Designing a minibinder against a VOC family protein

The target is a VOC family protein from Chitinophagaceae, possibly one domain of it. The site considered here consists mostly of helix and loop residues.

Target sequence: MKKLLVAAAFFLLAFLPPARAQKKPRINHIALSVAQLERSRVFYQEVIGLDTIPEPFHDGRHVWFAVGDAAHLHLIQNPPPIEIPSKNTHLCFSVADIKAFVATLQKRKIAFEDWPGKSGAITTRTDGIHQVYLKDPDGYWVEINDDYK

Starting binder, 75 residues: SEDQQRLADLKRRLAAATTPAEKERILAQASQFSNEAIRRYVKENGFDALDYTDMSPDFKKLTDQIDRLMAEAQQ

Backbone model:
């Protein structure tokens, strides 16, 4: 009886499936500290074109946006000063029609530049993708390109 | 003005606050005030009137005062 139970337990362990490798992580969200929440909400919703989604805090200090199918942008109100990275650290959103996007920036008199910093210019990347750079209300750099999938 | 009275009330209440919970409530109220002020300004002037072309100096002064209040409440 005892030897049979030990043999059965060992046999059951030998038939356990191998541990499954974890799937690759995905971007869940990017969070930005912003000085004035509504100002940044207007920029990301009306200029960039993101849609707001529900957030759990309800304290007047958080706005969440959907980005693609599964990611978010989170705006979190914090007092200045806010540390702003150089242009090499930036958000990037792709749009289907960058010429239409740029025309909207021009109509609204929103400044934009190419990668080297030439005002009102568009960079054509060596792979044919077009890109522009602009600043949000806090000075964060944002790239818009036409690498839309 | 109603905005200056609201700012003064929040400043007075923050100066009298004795607990972190009181400061957190005042911070949330100051943030809501900022959001409402910006929303009114955009409704009256269009959203292009924020920092992009021409922002009213009086509006900038108000939002800077609210920002300083929020910073104080978070200390």

All structures and binding outcomes here are computed, and none is measured in the laboratory. Each trial mutates the working design, the best binder so far, and is compared with it. The starting binder has no reliably predicted placement on the target.

What follows from L to V at position 27, in binder helix 2, with D to T at loop position 51?

Prediction: The modelled interface deteriorates. Neither version docks convincingly, so no contact explains the difference.

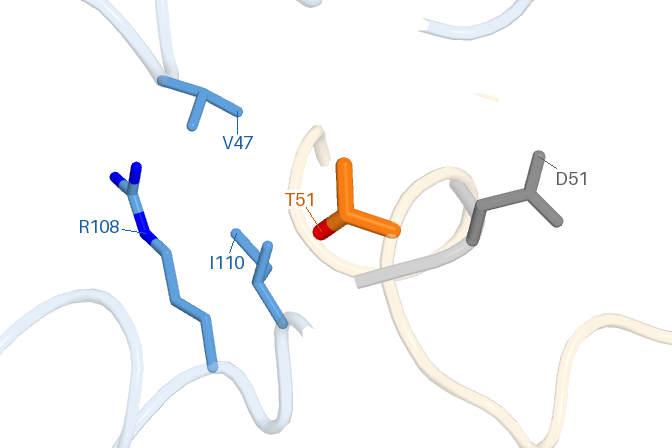
D to T at position 51 near target V47, R108 and I110, with the old side chain gray, the new orange and the target blue. The close-ups each come from a single predicted structure, whose polar contacts are dashed; some don't hold up in repeat predictions, and the text doesn't count them.

How does helix 2 respond to S to K at position 31 and N to K at position 35?

Prediction: The modelled interface deteriorates. Two small polar side chains become long and positive, and the placement stays uncertain.

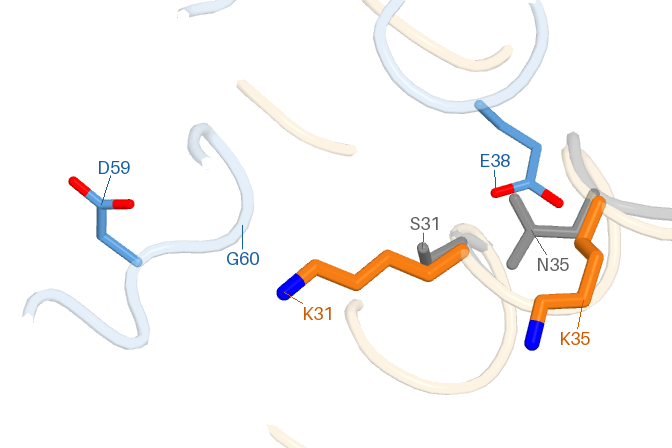
S to K at position 31 and N to K at position 35, with target E38, D59 and G60.

What about L to Q at position 27 and R to K at position 39, both in helix 2?

Prediction: The pair makes the modelled interface deteriorate, again with no dependable contacts to interpret.

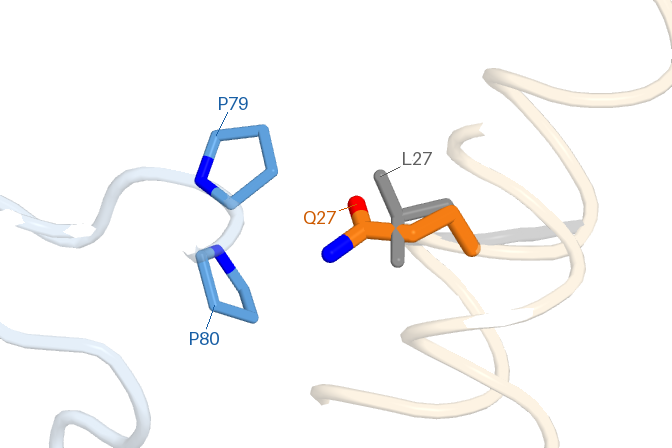
L to Q at position 27, with target P79 and P80.

What does D to H at loop position 48 do?

Prediction: The modelled interface deteriorates. Removing this negative charge leaves the docking unresolved.

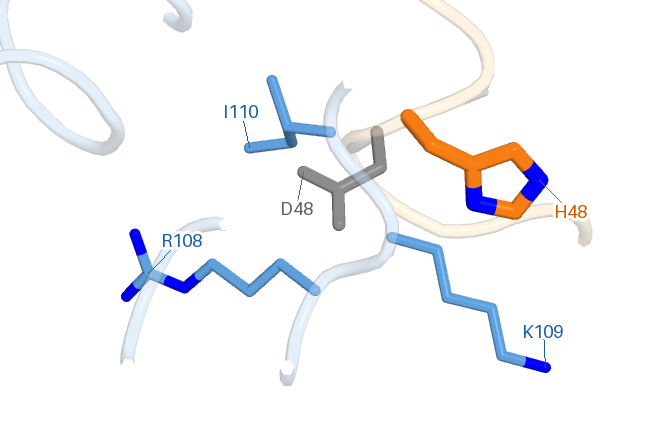
D to H at position 48, with target R108, K109 and I110.

How do A to L at position 28, in helix 2, and F to N at loop position 47 fare?

Prediction: Together they make the modelled interface deteriorate. The binder still finds no definite placement, and the starting sequence remains the working design.

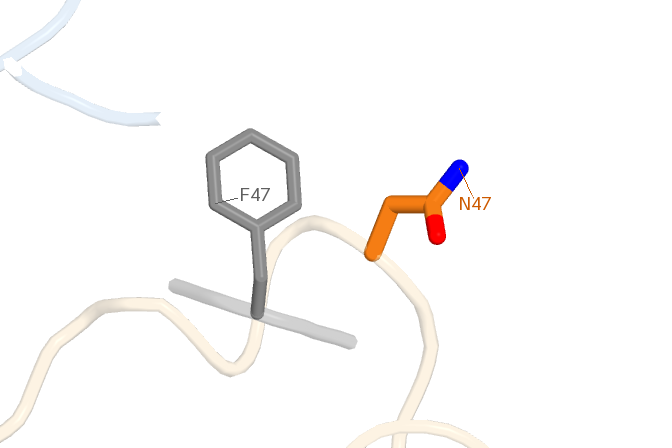
F to N at position 47, with no target residue near enough to draw.

What happens with A to E at position 28?

Prediction: The modelled interface improves. A credible pose appears, with binder E28 resting against target D59. Both are negative and should repel, so this contact does not readily explain the gain. The mutation joins the working design.

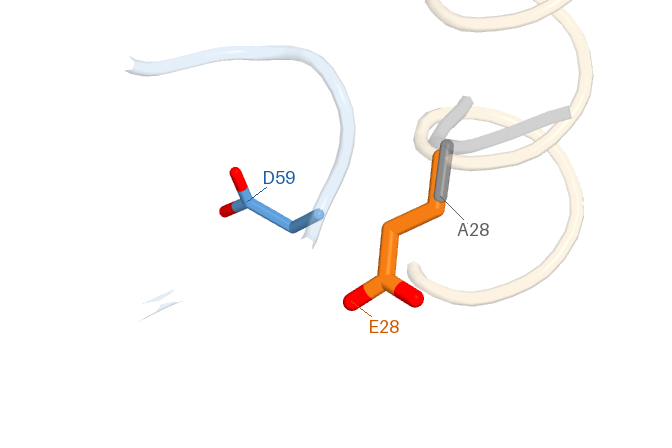
A to E at position 28, with target D59.

What comes of L to F at position 27 and Y to M at loop position 52?

Prediction: The modelled interface deteriorates sharply, and the pose becomes unreliable. Binder L27 lies against target R61 beforehand, while binder Y52 touches and hydrogen-bonds to target R39. Methionine lacks tyrosine's hydroxyl and phenylalanine is bulkier than leucine; either could matter.

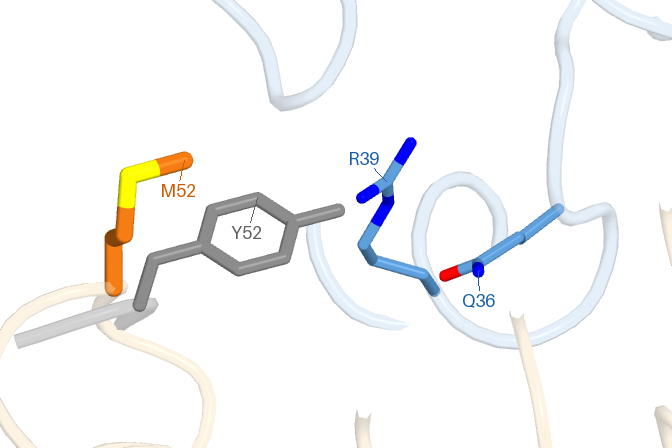
Y to M at position 52, with target Q36 and R39.

What is the effect of A to P at position 71, in helix 3?

Prediction: The modelled interface deteriorates greatly. Binder A71 sits against target P79, but the variant has no settled pose. Proline lacks a backbone NH and probably distorts the helix.

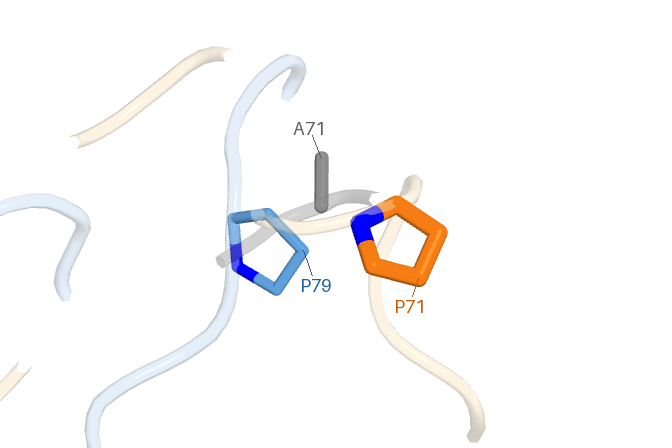
A to P at position 71, with target P79.

What does L to V at position 27 do alone?

Prediction: The modelled interface deteriorates, and the docking turns uncertain. Valine is shorter and less suited to helices, so it may not reproduce leucine's fit against target R61.

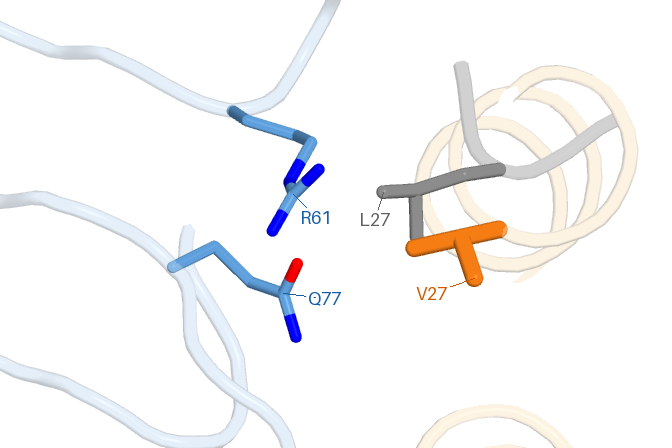
L to V at position 27, with target R61 and Q77.

What about D to Q at loop position 48 with M to N at position 70, in helix 3?

Prediction: The modelled interface deteriorates badly, leaving no trustworthy pose. Binder D48 only grazes target R108, whereas binder M70 leans on target Q77. Losing methionine's reach is a plausible cause, though the mutations are not separated.

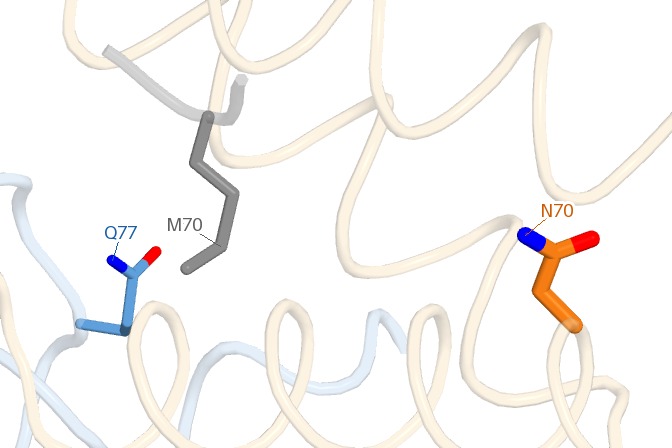
M to N at position 70, with target Q77.

How do F to L at position 33, in helix 2, and A to V at loop position 49 fare?

Prediction: The modelled interface improves greatly. Position 33 has no lasting target contact either way. Unlike the alanine, binder V49 nestles against target R39 and makes a backbone hydrogen bond to it. Binder L50 also gains a backbone bond to that arginine and touches target V42, while binder S31 bonds to the backbone of target G60. Binder Y52 gives up its bond to target R39. Branched valine may steady the loop, but credit belongs to the pair, and both are kept.

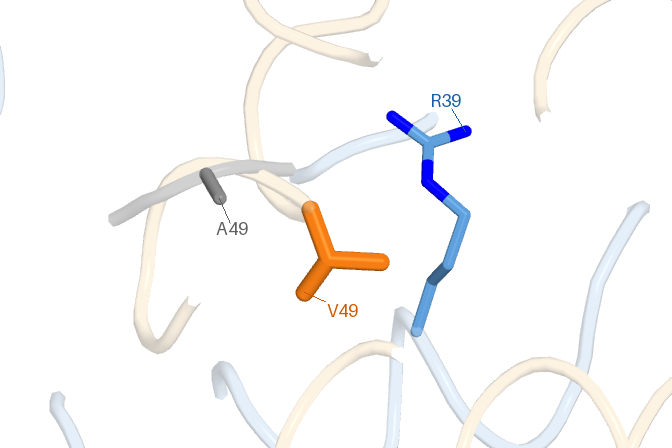
A to V at position 49, with target R39.

What follows from E to D at position 24, in helix 2, and L to F at loop position 50?

Prediction: The modelled interface deteriorates severely, with no clear pose remaining. Binder E24 has no persistent contact, but binder L50 bonds to target R39 and fits against target V42 and F43. An aromatic ring may be too large there.

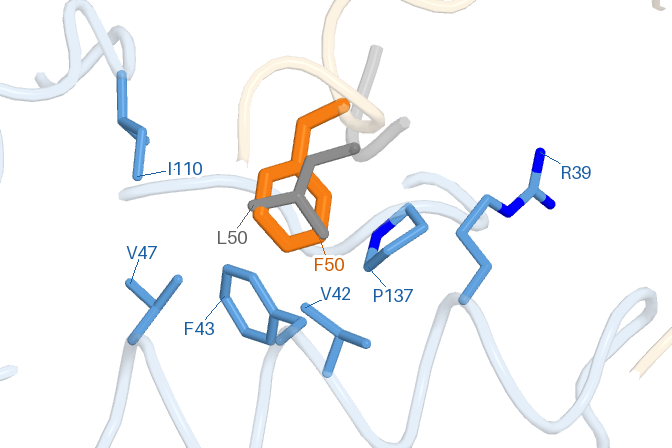
L to F at position 50, with target R39, V42, F43 and I110.

What happens in helix 2 with Q to K at position 32 and S to Q at position 34?

Prediction: The modelled interface improves. Glancing contacts become firmer: binder K32 lies along target D59 and G60, and binder Q34 against target Q36. Longer side chains probably close the gaps, and lysine's charge may suit the nearby aspartate. Both enter the working design.

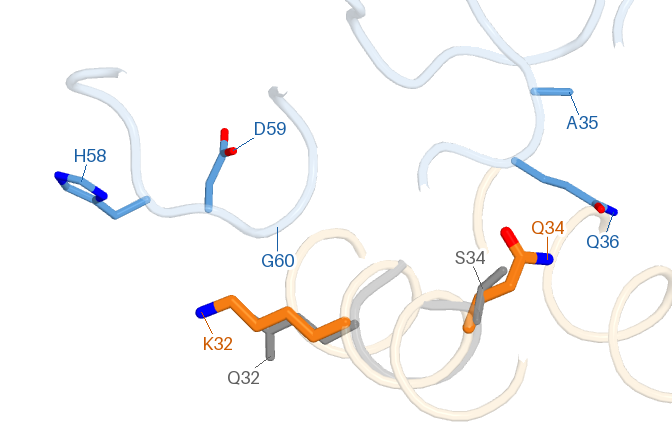
Q to K at position 32 and S to Q at position 34, with target Q36, D59 and G60.

What about E to G at position 28 and S to K at position 31?

Prediction: The modelled interface deteriorates steeply. The pose dissolves, taking with it binder E28's contact with target D59 and binder S31's contacts with target G60 and R61. Glycine may loosen the helix, and lysine may crowd or repel the arginine.

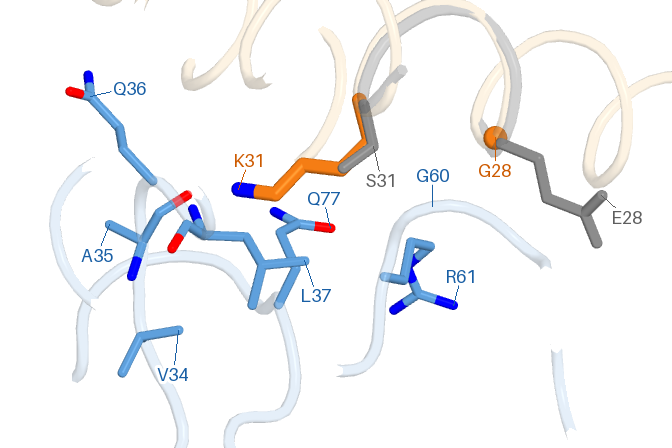
E to G at position 28 and S to K at position 31, with target G60 and R61.

How do S to T at position 31 and M to L at loop position 55 fare?

Prediction: They make the modelled interface deteriorate greatly. Binder T31 still touches target R61 but loses serine's bond to target G60, perhaps because its methyl group misaligns the hydroxyl. Binder L55 lacks methionine's contact with target R39, and binder D67 no longer rests on target Q36.

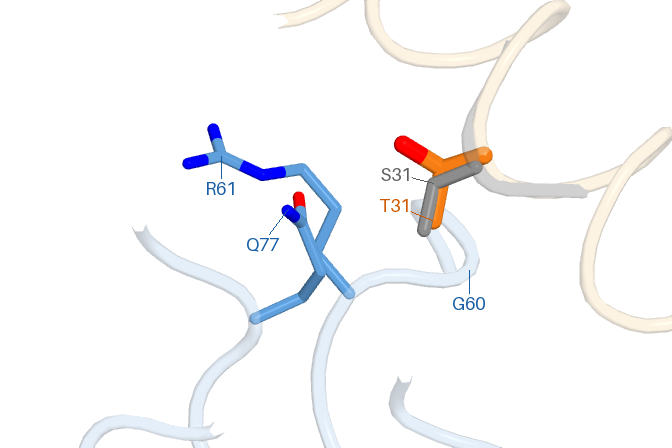
S to T at position 31, with target G60, R61 and Q77.

What comes of K to E at position 32 and Q to K at position 34?

Prediction: The modelled interface deteriorates sharply. Binder E32 loses target D59, plausibly through repulsion, and just brushes target G60. Binder K34 stays against target Q36 and adds a bond to the backbone of target A35. Other new contacts appear, but binder D67 parts from target Q36 and binder M70 from target Q77.

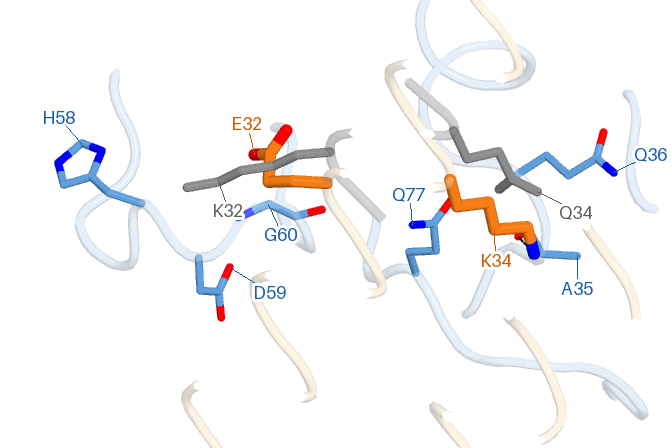
K to E at position 32 and Q to K at position 34, with target A35, Q36, D59 and G60.

What does L to E at position 50 do?

Prediction: The modelled interface deteriorates. Leucine covers target V42, F43 and I110, whereas glutamate only skims target K109 and A111. Binder positions 49 and 50 both lose their backbone bonds to target R39. The hydrophobic patch probably rejects the charge, rearranging the loop.

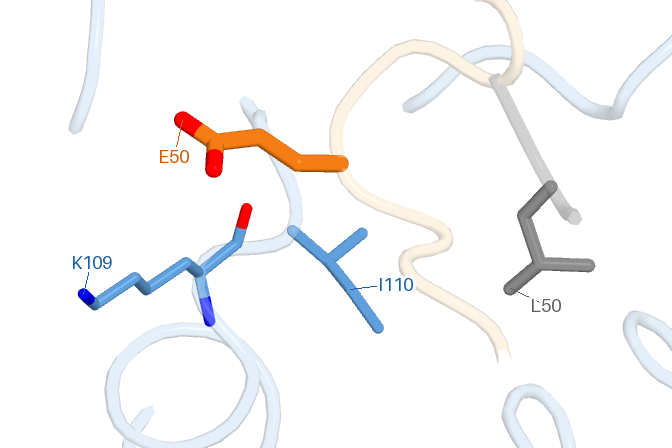
L to E at position 50, with target K109 and I110.

What about E to D at position 28 and R to F at position 39?

Prediction: The modelled interface deteriorates heavily, and the placement becomes doubtful. Binder R39 forms a salt bridge with target E38 that phenylalanine cannot make. The shorter acid at position 28, formerly against target D59, may also contribute.

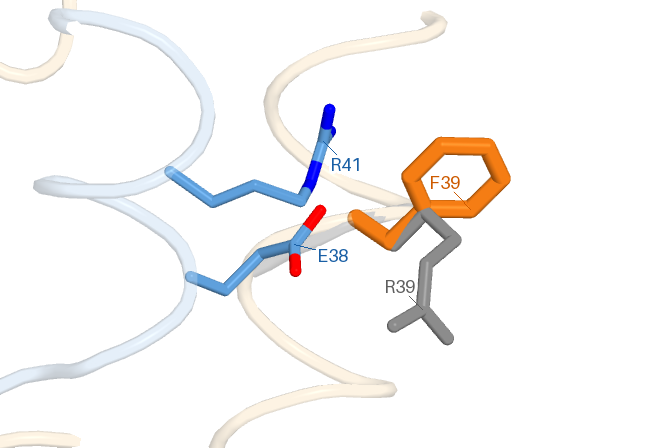
R to F at position 39, with target E38 and R41.

What follows from V to A at position 49 and T to Y at position 63, in helix 3?

Prediction: The modelled interface deteriorates greatly, and the binder shifts. Binder A49 loses valine's hold on target R39, while binder Y63 presses on target Q36, which threonine scarcely reaches. Helix 2 gains bonds to target H58 and Q36 but loses the one from binder S31 to target G60. Either mutation could drive the movement.

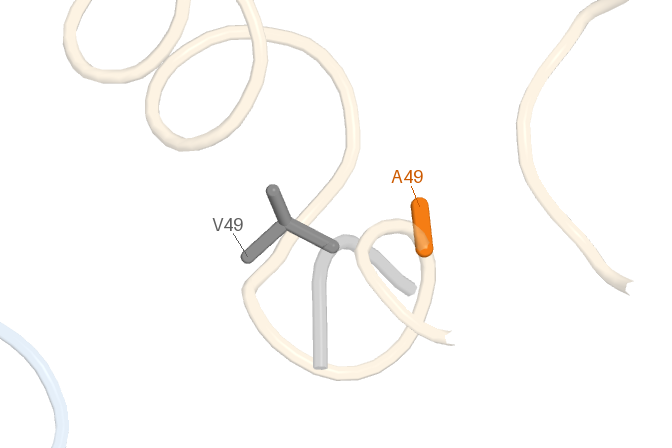
V to A at position 49, with no target residue near enough to draw.

The best design carries A to E at position 28, Q to K at 32, F to L at 33, S to Q at 34 and A to V at 49. Its modelled interface is confidently placed and greatly improved over the start.

Final sequence: SEDQQRLADLKRRLAAATTPAEKERILEQASKLQNEAIRRYVKENGFDVLDYTDMSPDFKKLTDQIDRLMAEAQQ

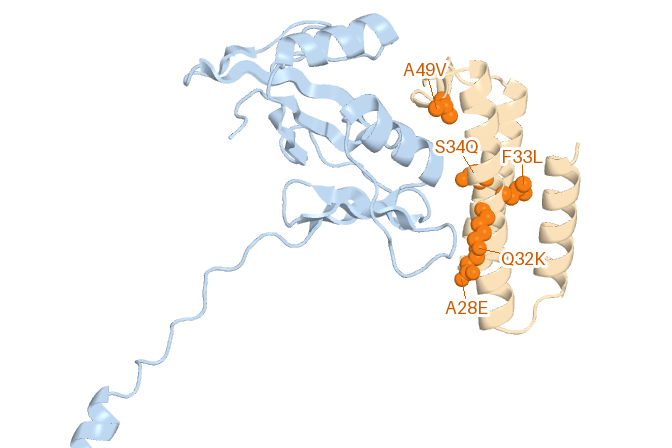
The final complex, target pale blue and binder pale orange, with mutated side chains as orange spheres.

The predictions favor a hydrophobic binder loop: F47 against target V42, E46, V47 and R108, and L50 on target V42, F43 and I110. Binder V49 and L50 offer backbone hydrogen bonds to target R39, with binder M55 alongside.

In helix 2, they favor leucine at 27 against target R61, a small serine at 31 bonding to target G60, lysine at 32 near target D59, and glutamine at 34 on target Q36. Glutamate at 28 helps despite its like-charged neighbor. Binder N35, I38 and R39 gather around target E38, the arginine supplying a salt bridge. In helix 3, binder D67 bonds to target Q36, binder M70 rests on target Q77, and binder Q74 bonds to target N78.

Single mutations argue against valine at binder position 27, glutamate at 50 and proline at 71. Paired mutations give less certain warnings against larger residues at 31, an acid at 32, aromatics at 39 or 50, and shorter side chains at 49 or 70.